# Fitting a helical minibinder to a PadR family regulator

How can a small helical protein cover exposed aromatic rings without stranding the charges and backbone groups beside them? That was the problem posed by this site on a bacterial PadR family transcriptional regulator. Tyrosines, a tryptophan and a loop containing methionine and proline offered nonpolar surface, but they lay among lysines, glutamates and other polar groups that are costly to take out of water.

Target sequence, possibly one domain of the protein: MMNIEKWQSQIRKGTLEFIILLTLRKEEFYGYELIKKIKSTIEIETSEGTIYPILTRLKTLAYVTTRWDNPESGMPRKYYKITNEGNKMLSLMTAEWKSYSGSINRLIED

Starting binder, 86 residues: MSVIKELSKILEAIVREAQKEGLDKEFDELLTDLESRYYKAVSLYFKVKNDPENREKYLKLLKKAKKEFLELAEEVAEELAEAIAQ

This is the structural model for those sequences.
């Protein structure tokens, strides 16, 4: 039988790619910074073990690109940036989300 | 020296060596995995500091995360050395 934590986990798994692309639309982030931003924005516990595999998949699909920031001293940081292809996919995902969530909201209101 | 500063120096050395040798694209997935394990340890380190009721639980997880980071770091360094020798 489903419980609320399992329900929430299923929603999270189905929406994390969308949330990551939405976050990267505004500016680039390095991995740790991106995780912190997502945690604060959606107020849901997530982890490096969940986010990094998704980032790798998005890079493989050419929806994000990466670069190492190489300061003269201190640790290099890998930054993630949304691509033009990623922005096109994000626009499609946003339209589908608005349509889908609108339909669900009508059911809730009934 | 804190655990996190120790691990960051190891990560920095490996990434910079790969970049110096022009191997950072070839090793991108391994370097990314290593970076993710470092930040998992960072997250757990701050949980130890910020949640005294669960301190012992998070210390166990941090010890495991440190071990997993160091194991991958050794593997990556070894593979990098082999690639440089070719």

The binder's first helix lay against target W68 and the loop from N70 to P76. Its second helix ran past target K78, Y52, E48 and Y32. All structures and effects on binding here were a prediction model's judgments, not measurements.

A script chose the replacements and applied them to the incumbent, meaning the best design at that point. Target residues are labelled as such below, and all others belong to the binder.

## Trial 1: L31I

L31I left predicted affinity about the same and was not kept. In helix 2, leucine had only grazed target W68, whereas isoleucine rested against the ring. Elsewhere, S36 gained a hydrogen bond to the backbone of target E48, and E35 lost one to the backbone of target K78. The two similarly sized aliphatic residues seemed interchangeable here.

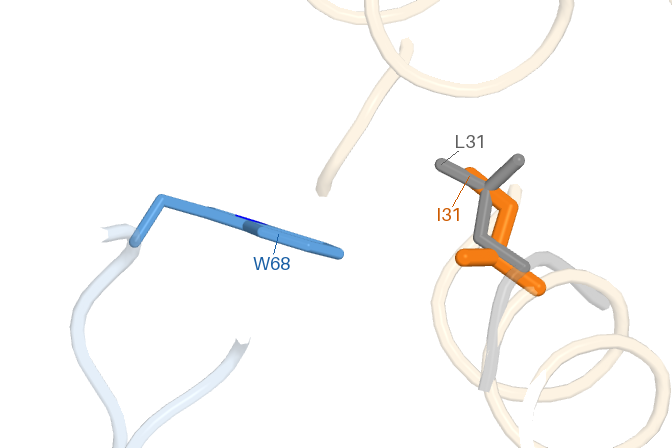
L31I beside target W68, with the old side chain in gray, the new one in orange and the target in blue. Here and below, any dashes link polar atoms that lie close in one sampled model; a bond that most other predictions lack is treated as absent in the text.

## Trial 2: Q19L

Q19L was expected to enhance affinity and became the incumbent. The helix 1 glutamine had hydrogen-bonded to target N70. Leucine gave up that bond but lay against target W68, N70 and P76, while R16 picked up a hydrogen bond to target N70. Plausibly, the binder covered more nonpolar surface without leaving the asparagine short of a polar partner.

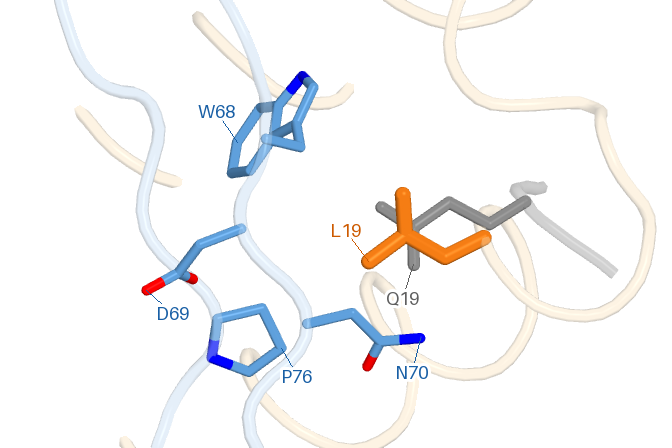
Q19L with target W68, N70 and P76.

## Trial 3: E35I

The calculation disfavored E35I, so glutamate stayed. In the middle of helix 2, E35 had touched target W68 and hydrogen-bonded to the backbone of target K78. Isoleucine contacted target Y52 and W68 but could not make that bond, and L19 lost touch with target P76. Added nonpolar contact apparently did not compensate for removing a hydrogen-bond acceptor.

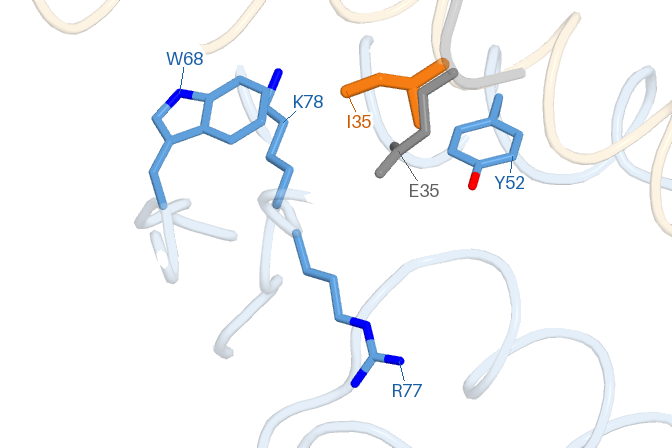
E35I among target Y52, W68, R77 and K78.

## Trial 4: L31H and S43G

Together, L31H and S43G were expected to reduce affinity sharply, and both were dropped. Histidine kept the contact with target W68 and added a hydrogen bond to target K78. However, E35 lost its contacts with both residues, and Y38 came away from target M75. Farther along helix 2, serine had skimmed target K39 and E48, while glycine made no lasting contact.

A polar ring at 31 may have disturbed its neighbors, and glycine tends to destabilize helices, but the trial could not separate these effects.

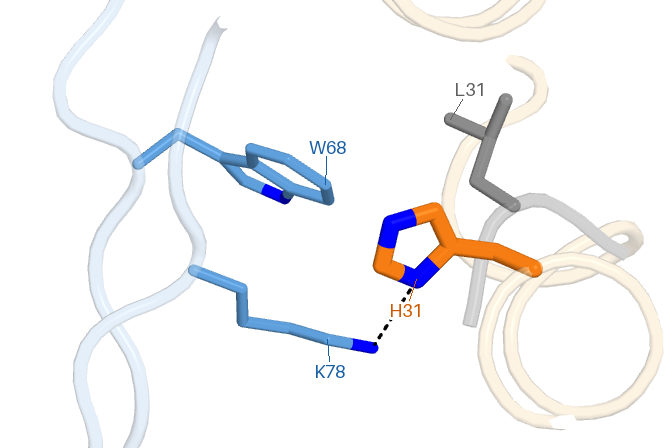
L31H next to target W68 and K78.

## Trial 5: L11Y

L11Y was favored by the calculation and carried forward. Both side chains met target M75 from helix 1, so the contact changes lay elsewhere. E35 settled against target Y52, and S36 bonded to the backbone of target E48. Meanwhile, E12, L19 and L31 loosened from target G74, P76 and W68, respectively. Aromatic rings pair well with methionine, and the larger residue may also have adjusted how the binder sat.

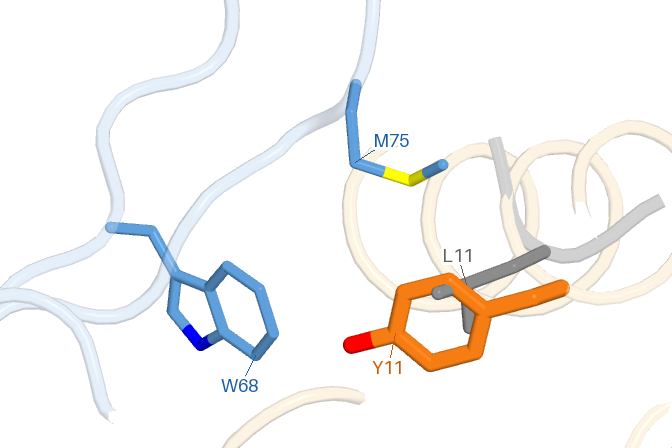
L11Y with target M75 and W68.

## Trial 6: E12G and D24N

The calculation was indifferent to E12G with D24N, and the incumbent stood. Glycine in helix 1 retained only a trace of the glutamate's contact with target M75 and P76. In the binder's connecting loop, asparagine similarly weakened the contact with target W68. Unless the two effects cancelled, neither contact contributed much.

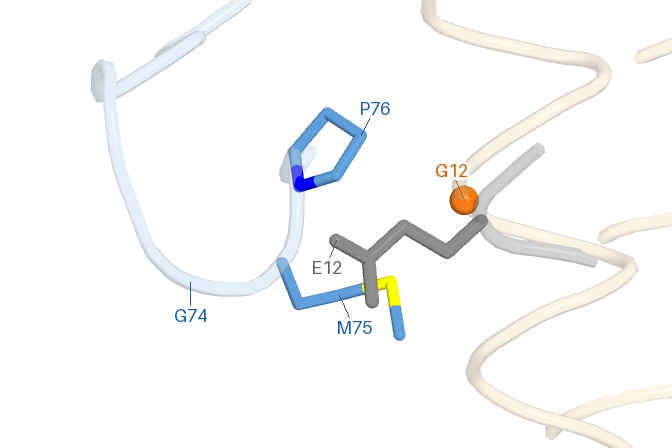
E12G beside target G74, M75 and P76.

## Trial 7: L19Q and E35W

L19Q combined with E35W was strongly disfavored and discarded. In the incumbent, L19 lay against target W68 and N70, and E35 both touched and hydrogen-bonded to target Y52. The model could not place the new variant reliably, so its contacts could not be interpreted. Undoing a favored leucine and putting a bulky ring in place of a carboxylate could each have contributed.

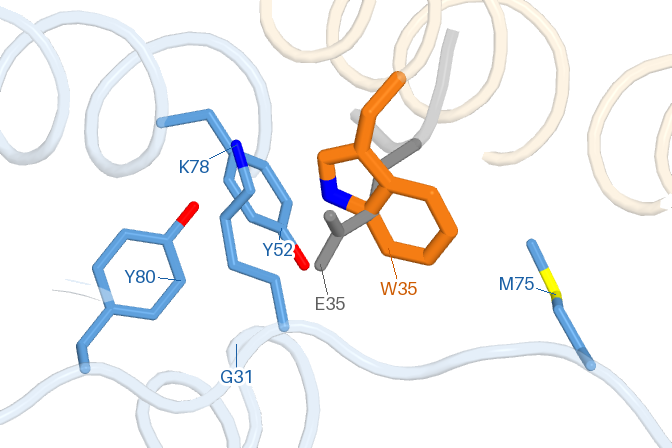
E35W with target G31, Y52, M75, K78 and Y80.

## Trial 8: F46I

F46I made no appreciable difference to expected affinity and was not adopted. Both residues, far along helix 2, only brushed target Y32, which suggested a peripheral position. A new hydrogen bond from S43 to target E48 brought no evident net benefit.

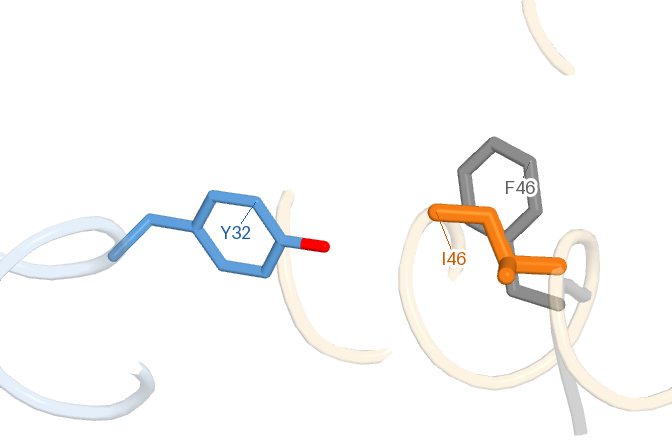
F46I near target Y32.

## Trial 9: Y11V

Y11V was expected to reduce affinity, so tyrosine remained. Valine still reached target M75, and contacts returned between E12 and target G74 and from L31 and E35 to target W68. But E35 lost its hold on target Y52, including the hydrogen bond, and S36 lost its bond to the backbone of target E48. This reversed much of trial 5, supporting the idea that bulk at 11 influenced the seating of helix 2.

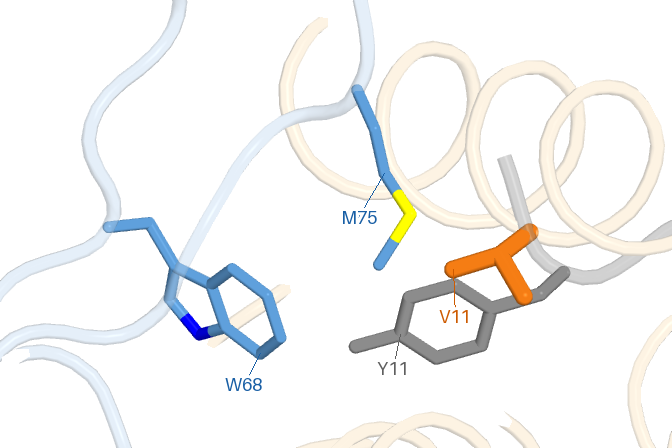
Y11V with target M75 and W68.

## Trial 10: E12K

With E12K, predicted affinity was essentially unchanged, and the incumbent was retained. Lysine lay along target M75 and P76 as glutamate had, although R16 slipped off that proline. Tolerance of a charge reversal suggested that this contact depended little on the charged tip.

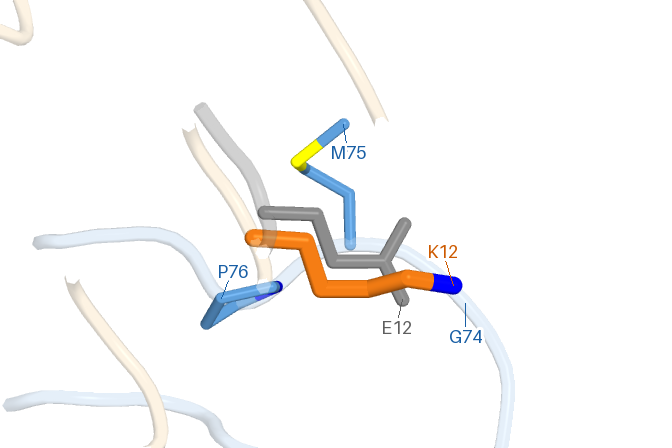
E12K alongside target G74, M75 and P76.

## Trial 11: D24N

D24N alone was neither favored nor disfavored, and it was set aside. As in trial 6, the loop residue went from resting on target W68 to scarcely reaching it. Isolating this replacement also made it less likely that the earlier pair had concealed opposing effects.

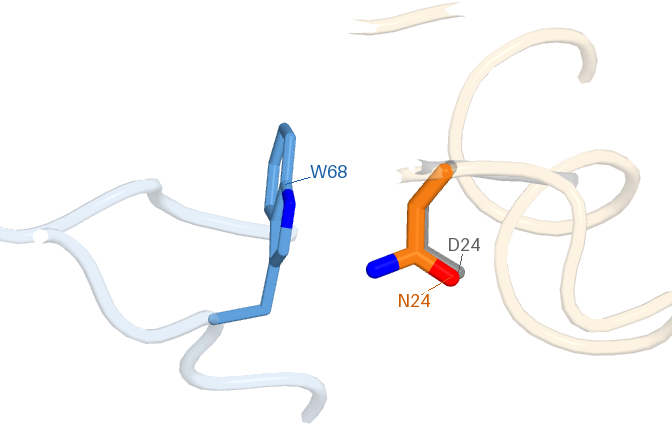
D24N near target W68.

## Trial 12: Y11F and E35L

A large reduction in affinity was expected from Y11F with E35L, and neither was kept. Phenylalanine touched target W68 and P76 as well as M75. Leucine at 35 contacted target W68, abandoning target Y52 and its hydrogen bond. Other contacts formed, including a bond from D28 to target W68, but S36 and K40 both let go of target E48.

Loss of the carboxylate was a reasonable suspect given trial 3, although the missing tyrosine hydroxyl could also have mattered.

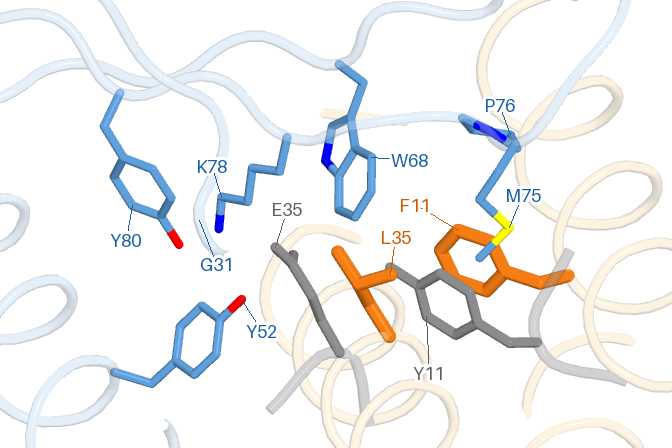
Y11F and E35L with target Y52, W68, M75, P76 and K78.

## Trial 13: Y38R

The calculation strongly disfavored Y38R, leaving the incumbent in place. From helix 2, tyrosine had pressed against target M75, which arginine hardly reached. V42 also lost target Y32, while Y39 gained a contact with target I35. The methionine, contacted by both Y11 and Y38, was probably better served by a broad ring than by a flexible, charged chain.

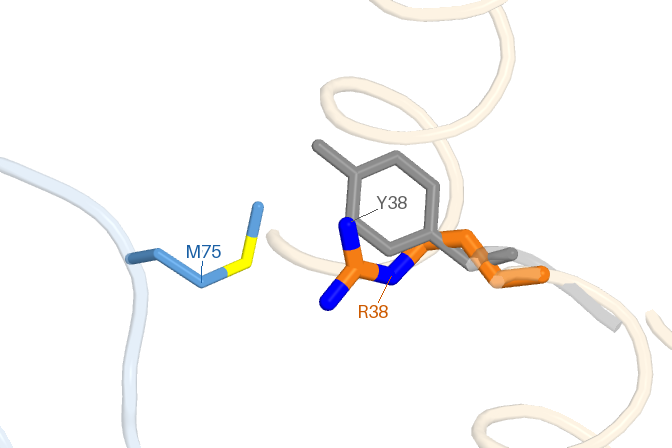
Y38R beside target M75.

## Trial 14: L31R

L31R was expected to reduce affinity greatly and was rejected. Arginine made fuller contact with target W68 than leucine did, and nothing else changed, so the contacts did not explain the result. One possibility was the cost of partly burying a positive charge near target K78.

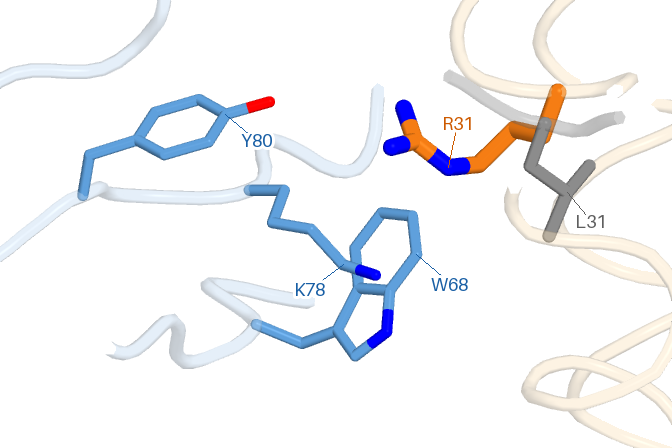
L31R among target W68, K78 and Y80.

## Trial 15: R16K and F46E

R16K with F46E was favored, and both entered the incumbent. In helix 1, lysine reproduced the arginine's interactions: hydrogen bonds to target N70 and the backbone of target P71 and G74, plus contact with target P76. Glutamate at 46 remained at the fringe of target Y32.

These unchanged contacts offered no explanation. Lysine may have fitted the loop better, or glutamate may have suited an edge position, but neither was tested alone.

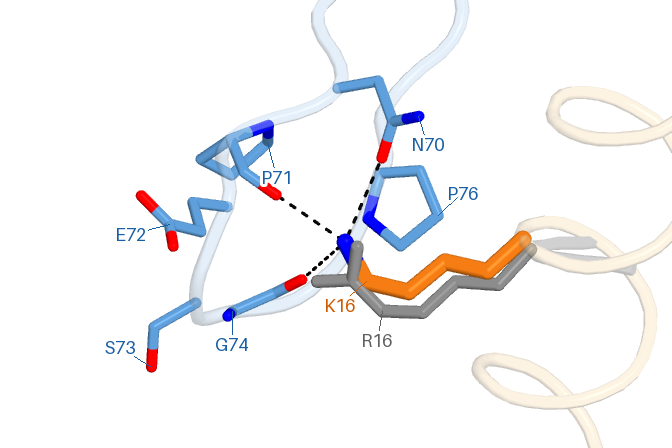
R16K at the target loop containing N70, P71, G74 and P76.

## Trial 16: Y39L

Y39L was heavily disfavored by the calculation and went no further. The helix 2 tyrosine had spanned target Y30 and Y32. Leucine kept target Y32 but exchanged target Y30 for E48 and Y52, and V42 lost its own contact with target Y32. Gains elsewhere, including a salt bridge from K47 to target E45, did not compensate. The reach and flat face of the ring probably mattered on this aromatic patch.

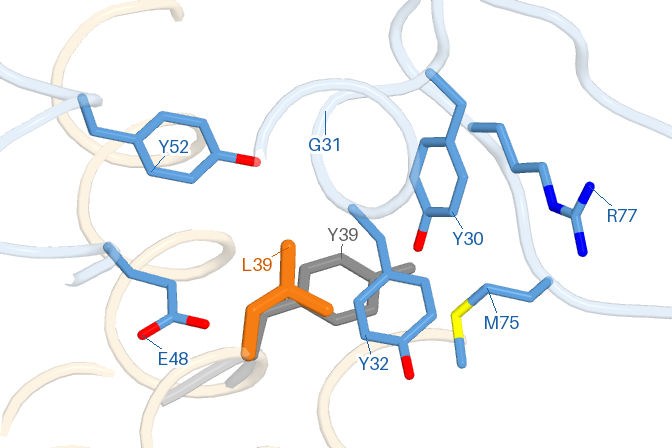
Y39L with target Y30, Y32, E48 and Y52.

## Trial 17: E35W and S43D

The pairing of E35W and S43D was expected to reduce affinity substantially and was not retained. Tryptophan contacted target G31, Y52 and Y80 but lacked the hydrogen bond to target Y52. Aspartate, replacing a marginally engaged serine, formed a salt bridge with target K39 while approaching the like charge of target E48. K16 also lost its bond to target N70, and Y39 lost target Y30. Crowding, lost hydrogen bonds or repulsion could each have been responsible.

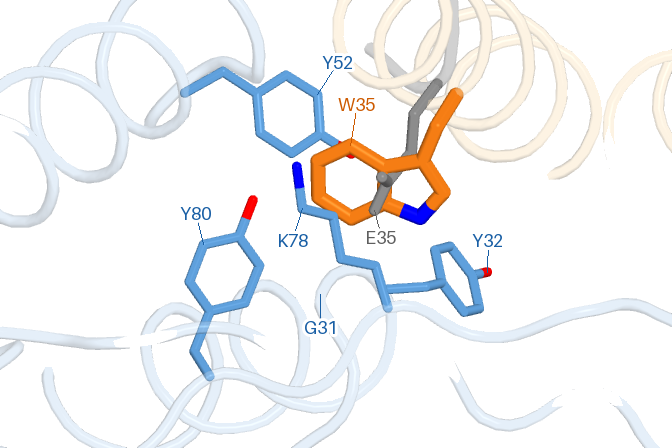
E35W among target G31, Y32, Y52, K78 and Y80.

## Trial 18: E35D and S36R

E35D with S36R was expected to enhance affinity, and the pair was kept. Aspartate preserved the contact and hydrogen bond with target Y52 on a shorter side chain. Next to it in helix 2, arginine maintained the serine's contact with target Y52 and extended to target E48, which also gained a hydrogen bond from S43. A positive charge near that glutamate may have helped, though no salt bridge was seen and neither replacement could be credited alone.

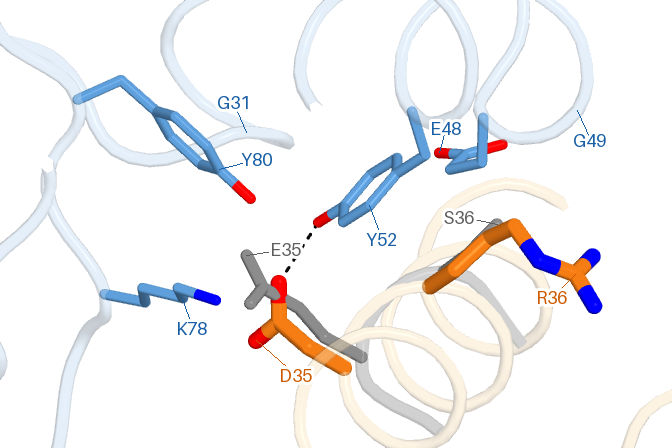
E35D and S36R with target E48, G49, Y52 and K78.

## The best design and what the target wanted

The design from trial 18 was the best overall, with predicted binding far better than at the start. It carried L11Y, R16K, Q19L, E35D, S36R and F46E.

Final sequence: MSVIKELSKIYEAIVKEALKEGLDKEFDELLTDLDRRYYKAVSLYEKVKNDPENREKYLKLLKKAKKEFLELAEEVAEELAEAIAQ

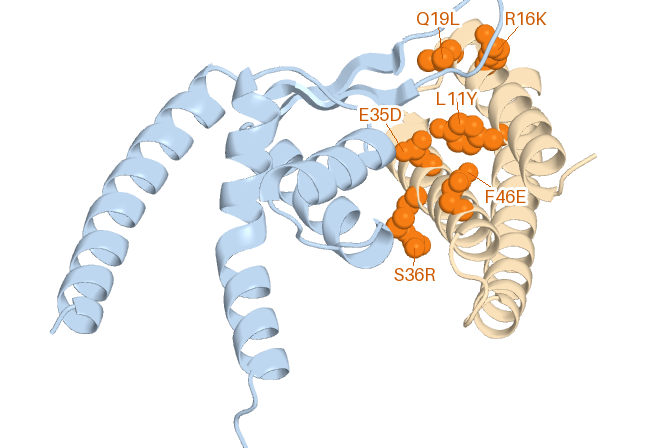
The final complex, with the target in pale blue, the binder in pale orange and side chains that differ from the start as orange spheres.

The predictions favored aromatic cover for the target's methionine and tyrosines: Y11 and Y38 against target M75, and Y39 across target Y30 and Y32, with V42 alongside. Aliphatic V15 and L19 suited the surface around target W68.

Between and beside these patches, the favored designs stayed polar. They had a basic residue at 16 donating hydrogen bonds to the target loop, and a carboxylate at 35 bonding to target Y52, with R36, K40 and S43 around target E48. D28 formed salt bridges with target K59 and K78, and T32 bonded to the latter, although neither position was varied. Positions 12, 24 and 46 appeared tolerant.

The predictions argued against shrinking 11 to valine, putting arginine at 31 or 38, or trading the ring at 39 for leucine. Every variant with a hydrophobic residue at 35 was also disfavored, though only isoleucine was tested alone. Extra contacts were a poor guide by themselves, since several disfavored designs gained them while giving up a well-placed ring or polar partner.